Varying an antibody against an HTH cro/C1-type protein

The target is an HTH cro/C1-type domain-containing protein, or possibly one domain of it, and the binder is an antibody Fv.

Target sequence: MKNRVKEFRIEYGITQQELADKVSVSSRTIISLEKQKYNPSVLLAYKIASVFNLSIEETFIFDEDDK

Starting design: VH: QVQLVQSGAEVKKPGSSVKVSCKASGGGANVNNIGWVRQAPGQGLEWVGSVIGPELRTNYARKFQGRVTITADKSSNIAYMELTSLRFEDTAVYYCARISLSPIRERIGFATGGMDVWGQGTTVTVSS VL: QSALTQPPSASGSPGQSVTISCTGTYNDPDDEIIFSWYQQHAGKVPKLMIFEDSKRPSGVPDRFSGSKSGNTASLTVSGLQAEDEADYYCSSLDDATLRFVFGGGTKLTVL

Predicted starting complex, target first:
Amino acid sequence: MKNRVKEFRIEYGITQQELADKVSVSSRTIISLEKQKYNPSVLLAYKIASVFNLSIEETFIFDEDDK
Amino acid sequence: QVQLVQSGAEVKKPGSSVKVSCKASGGGANVNNIGWVRQAPGQGLEWVGSVIGPELRTNYARKFQGRVTITADKSSNIAYMELTSLRFEDTAVYYCARISLSPIRERIGFATGGMDVWGQGTTVTVSS
Amino acid sequence: QSALTQPPSASGSPGQSVTISCTGTYNDPDDEIIFSWYQQHAGKVPKLMIFEDSKRPSGVPDRFSGSKSGNTASLTVSGLQAEDEADYYCSSLDDATLRFVFGGGTKLTVL
């Protein structure tokens, strides 16, 4: 699963650490997610998307292999 | 066409403060994404800090942390940079610039920013 | 995030091509430095010439081109003209911290 978390975070003006704090995870988790090396839980995906006022599907990209 | 117009030159004593303004004008102008860059005489460009995003979040270069405050007023379209505890080495031209932030569409998970519109600069001279 | 290193000077004759390099100080295969380039004539404000490593803003002539290999960016000025004499700065955004960095600048002289 790919994601656009870095893109939206940068446009929203917050650092990786600030995003991590907002969703109650370590900055290492945000770093791994932005490098496309981490599939979040549904709850974490929802929390991240909510920071940007977006849906999960706007923030995380699902293809046929993810179904 | 967006333009950035800065406040006039200032002469300050060591230990005092300066507040430089940057007014955005033109169609679609706003102050959501403004960077501040300085240039000491005969020196290169140095990033001071920025205000970014709809909530006007700020980020500062480490060397200015604790001495710089960047603000923006959406209603007047004016951004400000205040630098305190001025030293002789703070003598420089201070520029505001609009930051164009965008995703790199062909590369998911990548984004960049460039400063595409610059103010005319404000000379700040720190002397006794 | 990495410092950006540029040569302090470069030169060429009218009509020639000159390339200015800019190197990040760290090379992490999982990280990528994305470069912008600025031109500054003496006494003037900087002007964005290249963004996203190789893209030109509207109004920048195509004789200005950018490329990247690893953590080294290159600005090439072909068909060198007298008005190209200026200082050139590379820059990048540290996307983790939202901090910008500029290279030290390269003074391009047209001989």

Residues are numbered sequentially along each chain. Antibody residues are labelled heavy or light, and all others belong to the target. Every structure and binding effect here is predicted by computer rather than measured in a laboratory.

The starting design sits on the helix that includes K6 through Y12 and on the loop that follows. In CDR-H2, heavy P54 and E55 lie against Y12, heavy I52 against G13, and heavy R57 against G13 and I14. CDR-H3 covers E7 and I10 and reaches K2, R4 and I61. In CDR-L3, light D95 engages K6, R9 and I10, light A96 meets Q16, and light L98 spans I10, G13 and I14. From CDR-L1, light D30 and D31 form salt bridges with K37 and K35, respectively.

Each variant is built on the incumbent, the best design so far, and compared with it.

1. Heavy I52H replaces an isoleucine that rests against G13. The variant is predicted to bind far worse, and no reliable pose emerges. Glycine leaves the target's backbone exposed, and a polar ring may fit that surface less well than an aliphatic side chain.

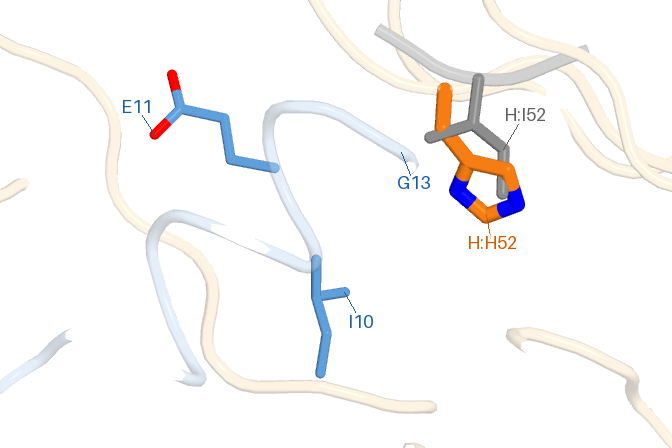
Heavy I52H near I10, E11 and G13, with the old side chain in gray, the new one in orange and target residues in blue. The close-ups each come from a single predicted structure, whose polar contacts are dashed; a bond that most other predictions lack is treated as absent in the text.

2. Heavy E55K reverses the charge of a glutamate that lies against Y12 and hydrogen-bonds to it. The predicted effect is strongly negative, leaving the antibody's placement uncertain. One possible cause is the added positive charge in a loop that already holds heavy R57 close to K22.

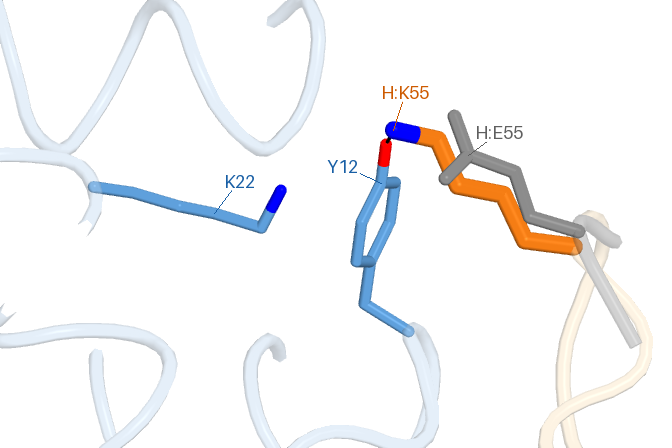
Heavy E55K, shown with Y12 and K22.

3. Heavy I52V shortens the side chain on G13, while heavy F110V removes a ring that only grazes K6 and E7. The pair is far inferior by the score and yields no dependable complex. Both mutations take away hydrophobic bulk, but their effects cannot be separated.

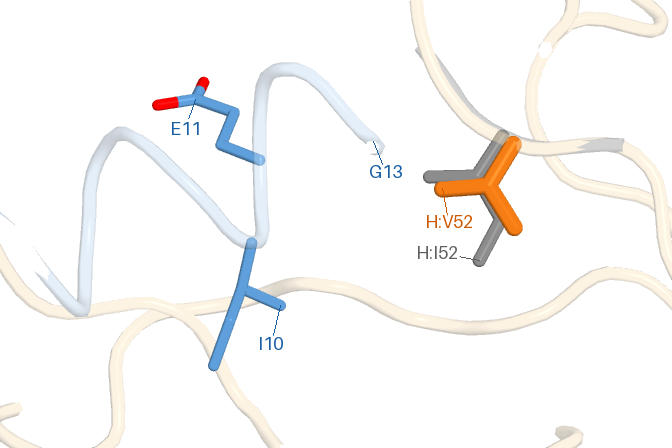
Heavy I52V beside I10, E11 and G13.

4. Heavy L101M alters a leucine that presses on I10. This variant is predicted to bind much more weakly, without a well-defined pose. Methionine is also hydrophobic, so the loss may reflect a preference for leucine's more compact, branched shape.

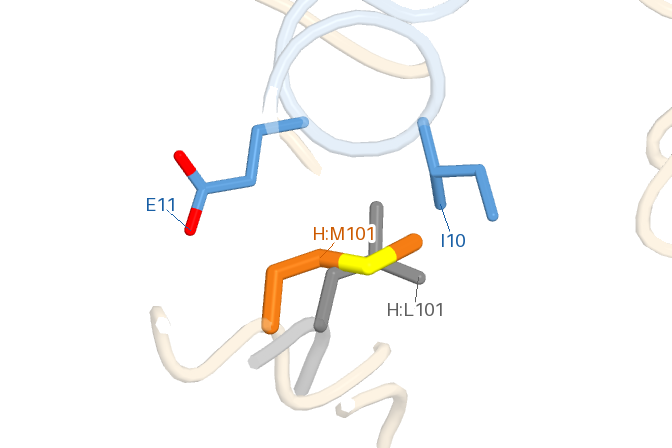
Heavy L101M next to I10 and E11.

5. Heavy S102P changes a serine with no lasting target contact, and light L98K changes the leucine covering I10, G13 and I14. Together they have a large negative predicted effect, and the binding position becomes unclear. Burying a lysine on this nonpolar patch could be costly, though proline might also distort CDR-H3.

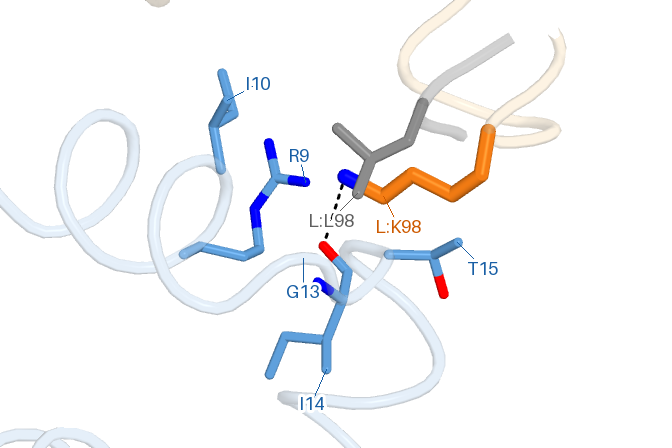
Light L98K with R9, I10, G13, I14 and T15.

6. Heavy P54R exchanges the proline lying against Y12 for arginine. By the score it is greatly inferior, and no trustworthy pose results. Proline both restrains the loop and offers a nonpolar face to the tyrosine, and a flexible, charged residue probably does neither as well.

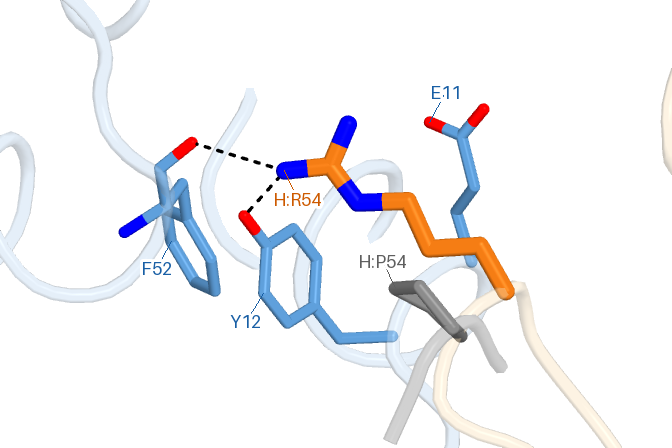
Heavy P54R alongside E11, Y12 and F52.

7. Heavy G53R adds a side chain where glycine just brushes E11 and Y12. Predicted binding is far worse, and the complex has no clear arrangement. Arginine could in principle pair with E11, but there may be no room for it, or the turn may need glycine's backbone freedom.

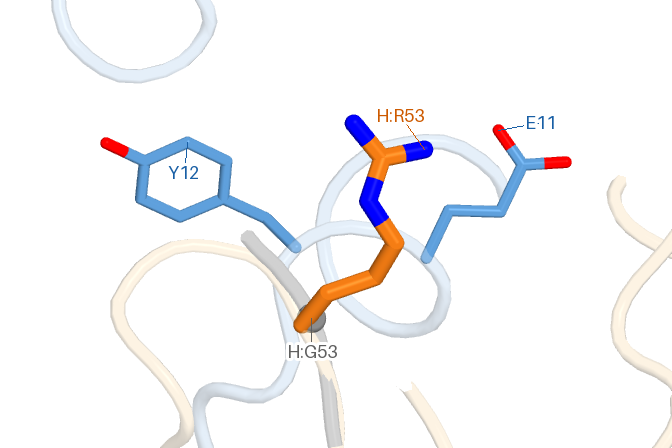
Heavy G53R near E11 and Y12, with the variant laid onto the earlier design's pose.

8. Heavy R57Y replaces the arginine that lies on G13 and I14 with its charge close to K22. The variant is predicted to bind better and becomes the incumbent. Tyrosine keeps the packing, extends it to Y12 and hydrogen-bonds to K22, although heavy E55 loses its hydrogen bond to Y12. Broader packing and relief of charge repulsion are both plausible reasons for the gain.

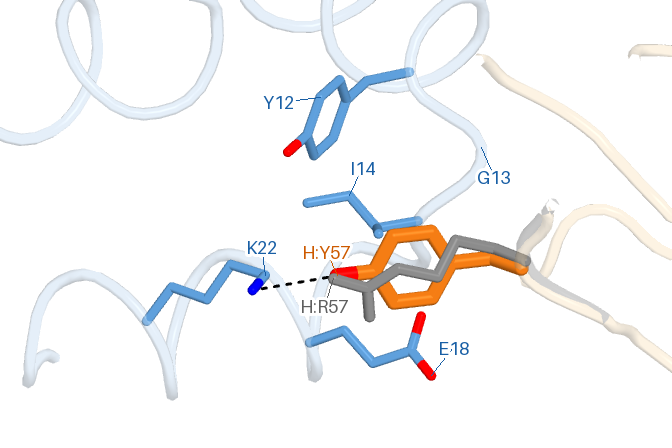
Heavy R57Y among Y12, G13, I14, E18 and K22.

9. Heavy I52H is now tried alongside heavy Y57, again replacing the isoleucine on G13. The predicted effect is strongly negative. The pose shifts, with the histidine only skimming G13, I14, T15 and E18. Heavy G53 gains a backbone hydrogen bond with G13 and heavy E55 a salt bridge with K22, but heavy Y57 leaves Y12, G13 and K22 for E18. The new polar contacts apparently cannot make up for the disrupted fit around G13.

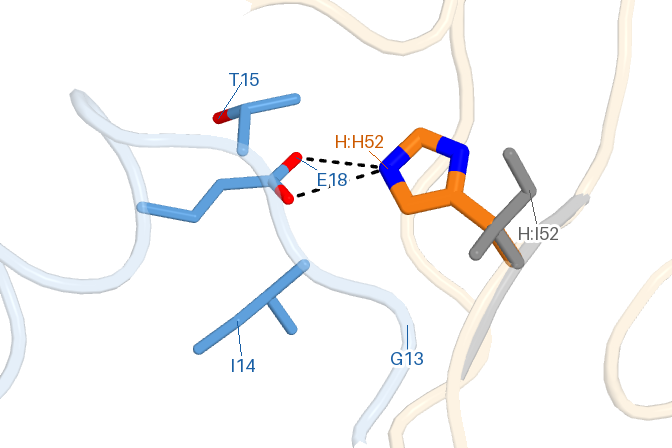
Heavy I52H with G13, I14, T15 and E18, with the old binder laid onto the new pose.

10. Heavy G113R changes a glycine with no consistent target contact, and light L93M a leucine in marginal contact with I10. The pair is superior by the score, so both mutations are carried forward. The methionine packs against I10 and the arginine just reaches it, while heavy P103 and A111 stop packing on E7. Fuller coverage of I10 may explain the gain, but neither mutation is tested alone.

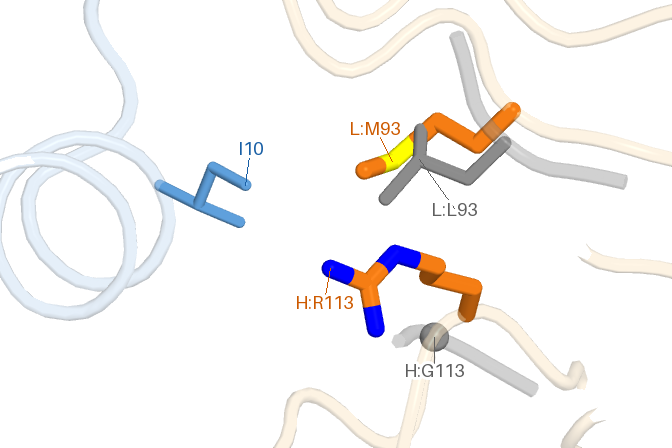
Light L93M and heavy G113R around I10.

11. Heavy L101M, at the leucine on I10, is combined with light A96H, at an alanine that touches Q16 and shares a backbone hydrogen bond with it. The variant is predicted to bind much more weakly. Both residues keep their contacts, the histidine adds a hydrogen bond to Q16, and heavy I108 gains packing on R4, so the contacts do not explain the loss. Heavy L101M is a suspect, given its result alone in variant 4.

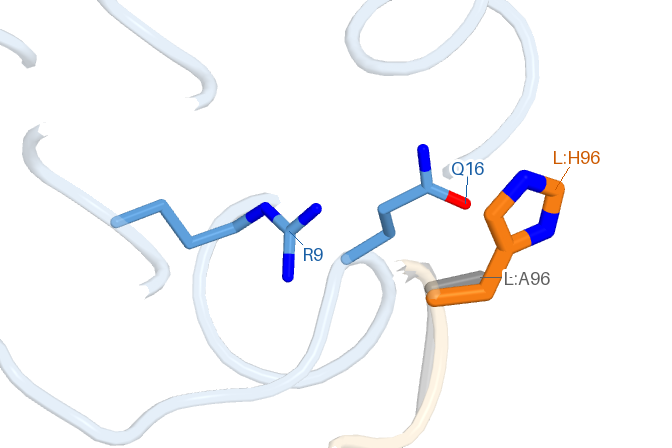
Light A96H beside R9 and Q16.

12. Light L98V shortens the leucine spanning I10, G13 and I14. The result is far inferior by the score. Valine retains only G13, and heavy Y57 loses its packing on Y12, though heavy N59 gains a hydrogen bond to the G13 backbone. Hydrophobicity alone seems insufficient here without the reach to meet I10 and I14.

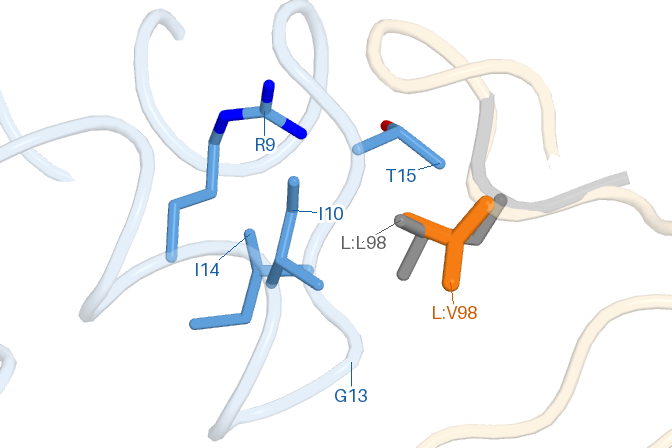
Light L98V facing R9, I10, G13, I14 and T15.

13. Heavy R105K swaps an arginine that lightly touches F8 and L54 for lysine. Predicted binding is about the same, and the incumbent stays. Lysine packs against L54 and forms a salt bridge with E58. Such a bridge at the rim may gain little, since water competes for both charges.

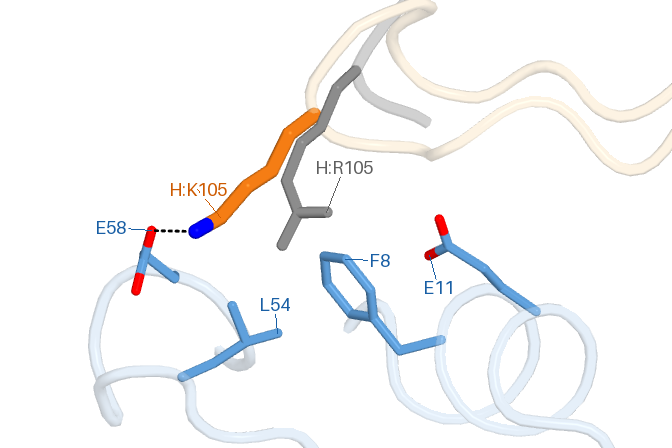
Heavy R105K with F8, E11, L54 and E58.

14. Heavy E55I replaces the glutamate against Y12, and light A96Y the alanine that packs and hydrogen-bonds with Q16. The pair is predicted to bind far worse, with no credible pose. Losing the acid or crowding Q16 could be responsible, and this variant cannot tell them apart.

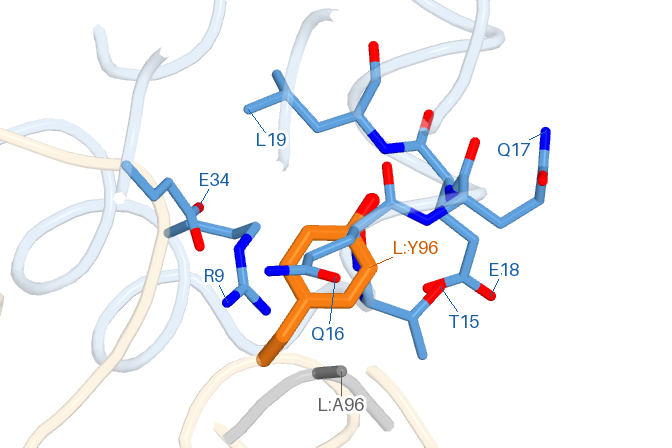
Light A96Y near R9, T15, Q16, Q17, E18, L19 and E34, with the variant laid onto the earlier design's pose.

15. Heavy Y57F removes the hydroxyl from the tyrosine that covers Y12, G13 and I14 and hydrogen-bonds to K22. The predicted effect is roughly neutral, so tyrosine is retained. Phenylalanine preserves the packing without the hydrogen bond, and elsewhere heavy R107 comes near the like charge of R4. The gain in variant 8 therefore probably owes more to the uncharged ring than to the bond with K22.

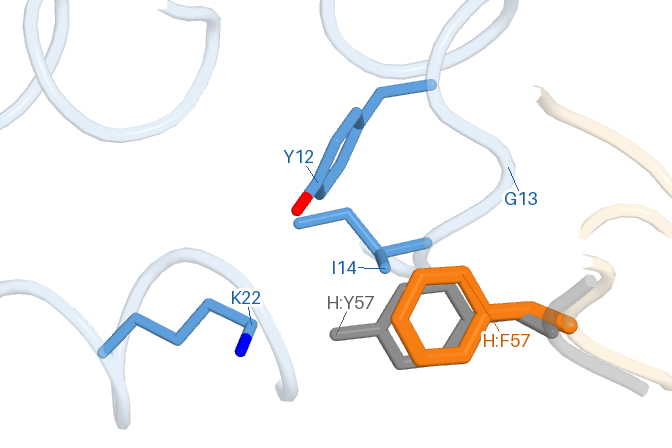
Heavy Y57F against Y12, G13, I14 and K22.

16. Heavy S102V changes a serine now grazing E11. Light D95V changes an aspartate that packs on K6 and I10, forms a salt bridge with K6 and makes a backbone hydrogen bond to R9. Predicted binding is much weaker. Both valines keep the earlier contacts except for the salt bridge, while heavy Y57 loses its packing on G13 and light M93 on I10. The missing charge pair is a likely cause, though heavy S102V may contribute.

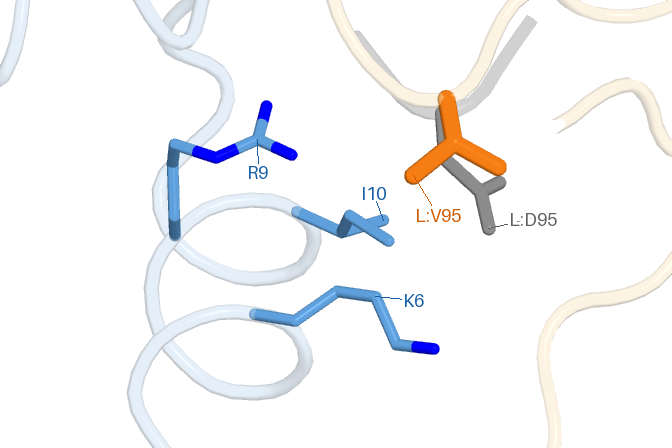
Light D95V next to K6, R9 and I10.

17. Heavy P103I replaces a proline that makes only glancing contact with E11. The variant is predicted to bind more tightly and takes over as the incumbent. Isoleucine packs against E7, F8 and E11, heavy R105 gains a backbone hydrogen bond to R4, and heavy I108 packs on K2. The larger side chain probably covers the F8 ring and the glutamates' carbon stems, and removing proline may let the loop settle closer.

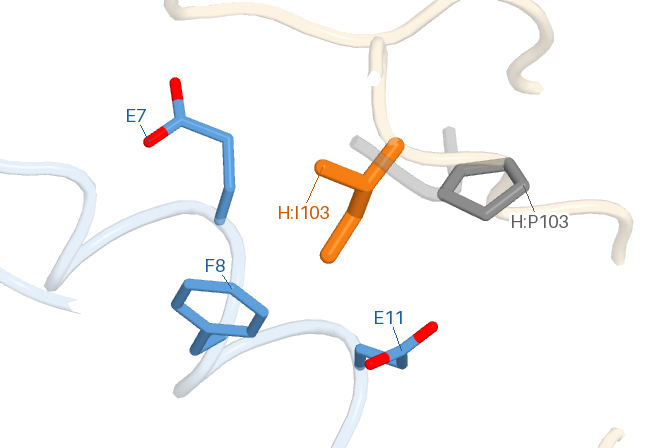
Heavy P103I with E7, F8 and E11.

18. Heavy G53L puts leucine at the glycine that skims E11 and Y12. It is far inferior by the score, and no reliable complex is obtained. With arginine and leucine faring alike, the likely problem is space or backbone geometry rather than charge.

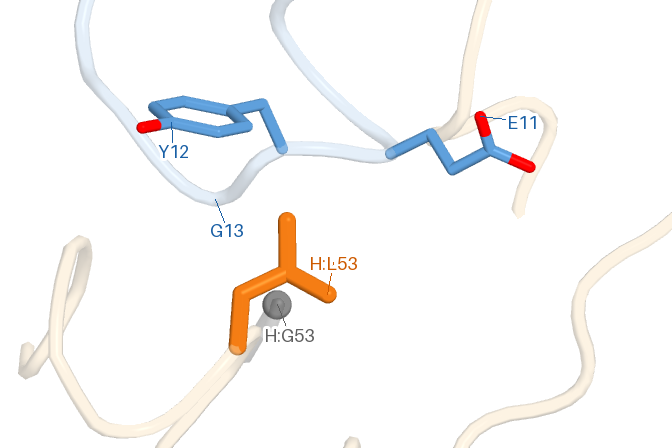
Heavy G53L near E11, Y12 and G13, with the variant laid onto the earlier design's pose.

The best design overall is variant 17, which carries heavy R57Y, P103I and G113R together with light L93M. It is predicted to bind far better than the starting design, and its interface is modelled with confidence.

Final design: VH: QVQLVQSGAEVKKPGSSVKVSCKASGGGANVNNIGWVRQAPGQGLEWVGSVIGPELYTNYARKFQGRVTITADKSSNIAYMELTSLRFEDTAVYYCARISLSIIRERIGFATRGMDVWGQGTTVTVSS VL: QSALTQPPSASGSPGQSVTISCTGTYNDPDDEIIFSWYQQHAGKVPKLMIFEDSKRPSGVPDRFSGSKSGNTASLTVSGLQAEDEADYYCSSMDDATLRFVFGGGTKLTVL

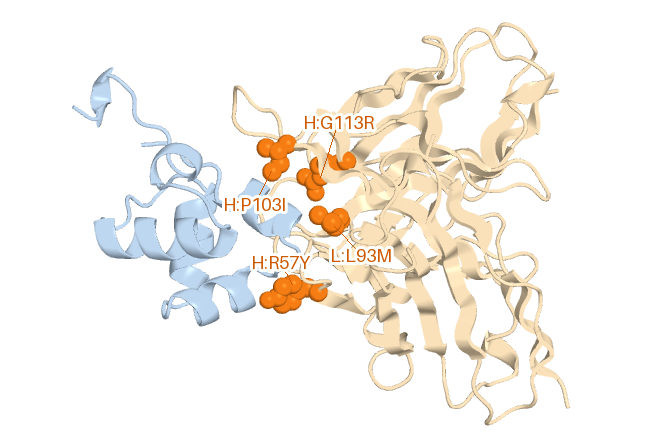
The whole final complex, with the target in pale blue, the binder in pale orange and side chains that differ from the start as orange spheres.

The predictions favor close nonpolar coverage of I10 and the Y12, G13 and I14 stretch. Heavy L101, heavy F110, light M93 and light L98 surround I10, with leucine preferred over methionine at heavy 101 and over valine at light 98. Heavy I52 and P54 suit G13 and Y12, respectively. Heavy 57 does best with an aromatic ring, either tyrosine or phenylalanine, and heavy 103 with isoleucine lying across E7, F8 and E11.

Around that core, the favored design has backbone hydrogen bonds from CDR-H3 to R4 and E7 and from CDR-L3 to R9 and Q16, plus acids at light 95 and 31 facing K6 and K35. Light D95 and the small light A96 look worth keeping, though each is changed only alongside another mutation.

The predictions argue against bulk at heavy 53, histidine at heavy 52, and positive charge at heavy 54, 55 or 57. They also give little reason to chase extra hydrogen bonds or salt bridges at the rim, especially at the expense of the central packing.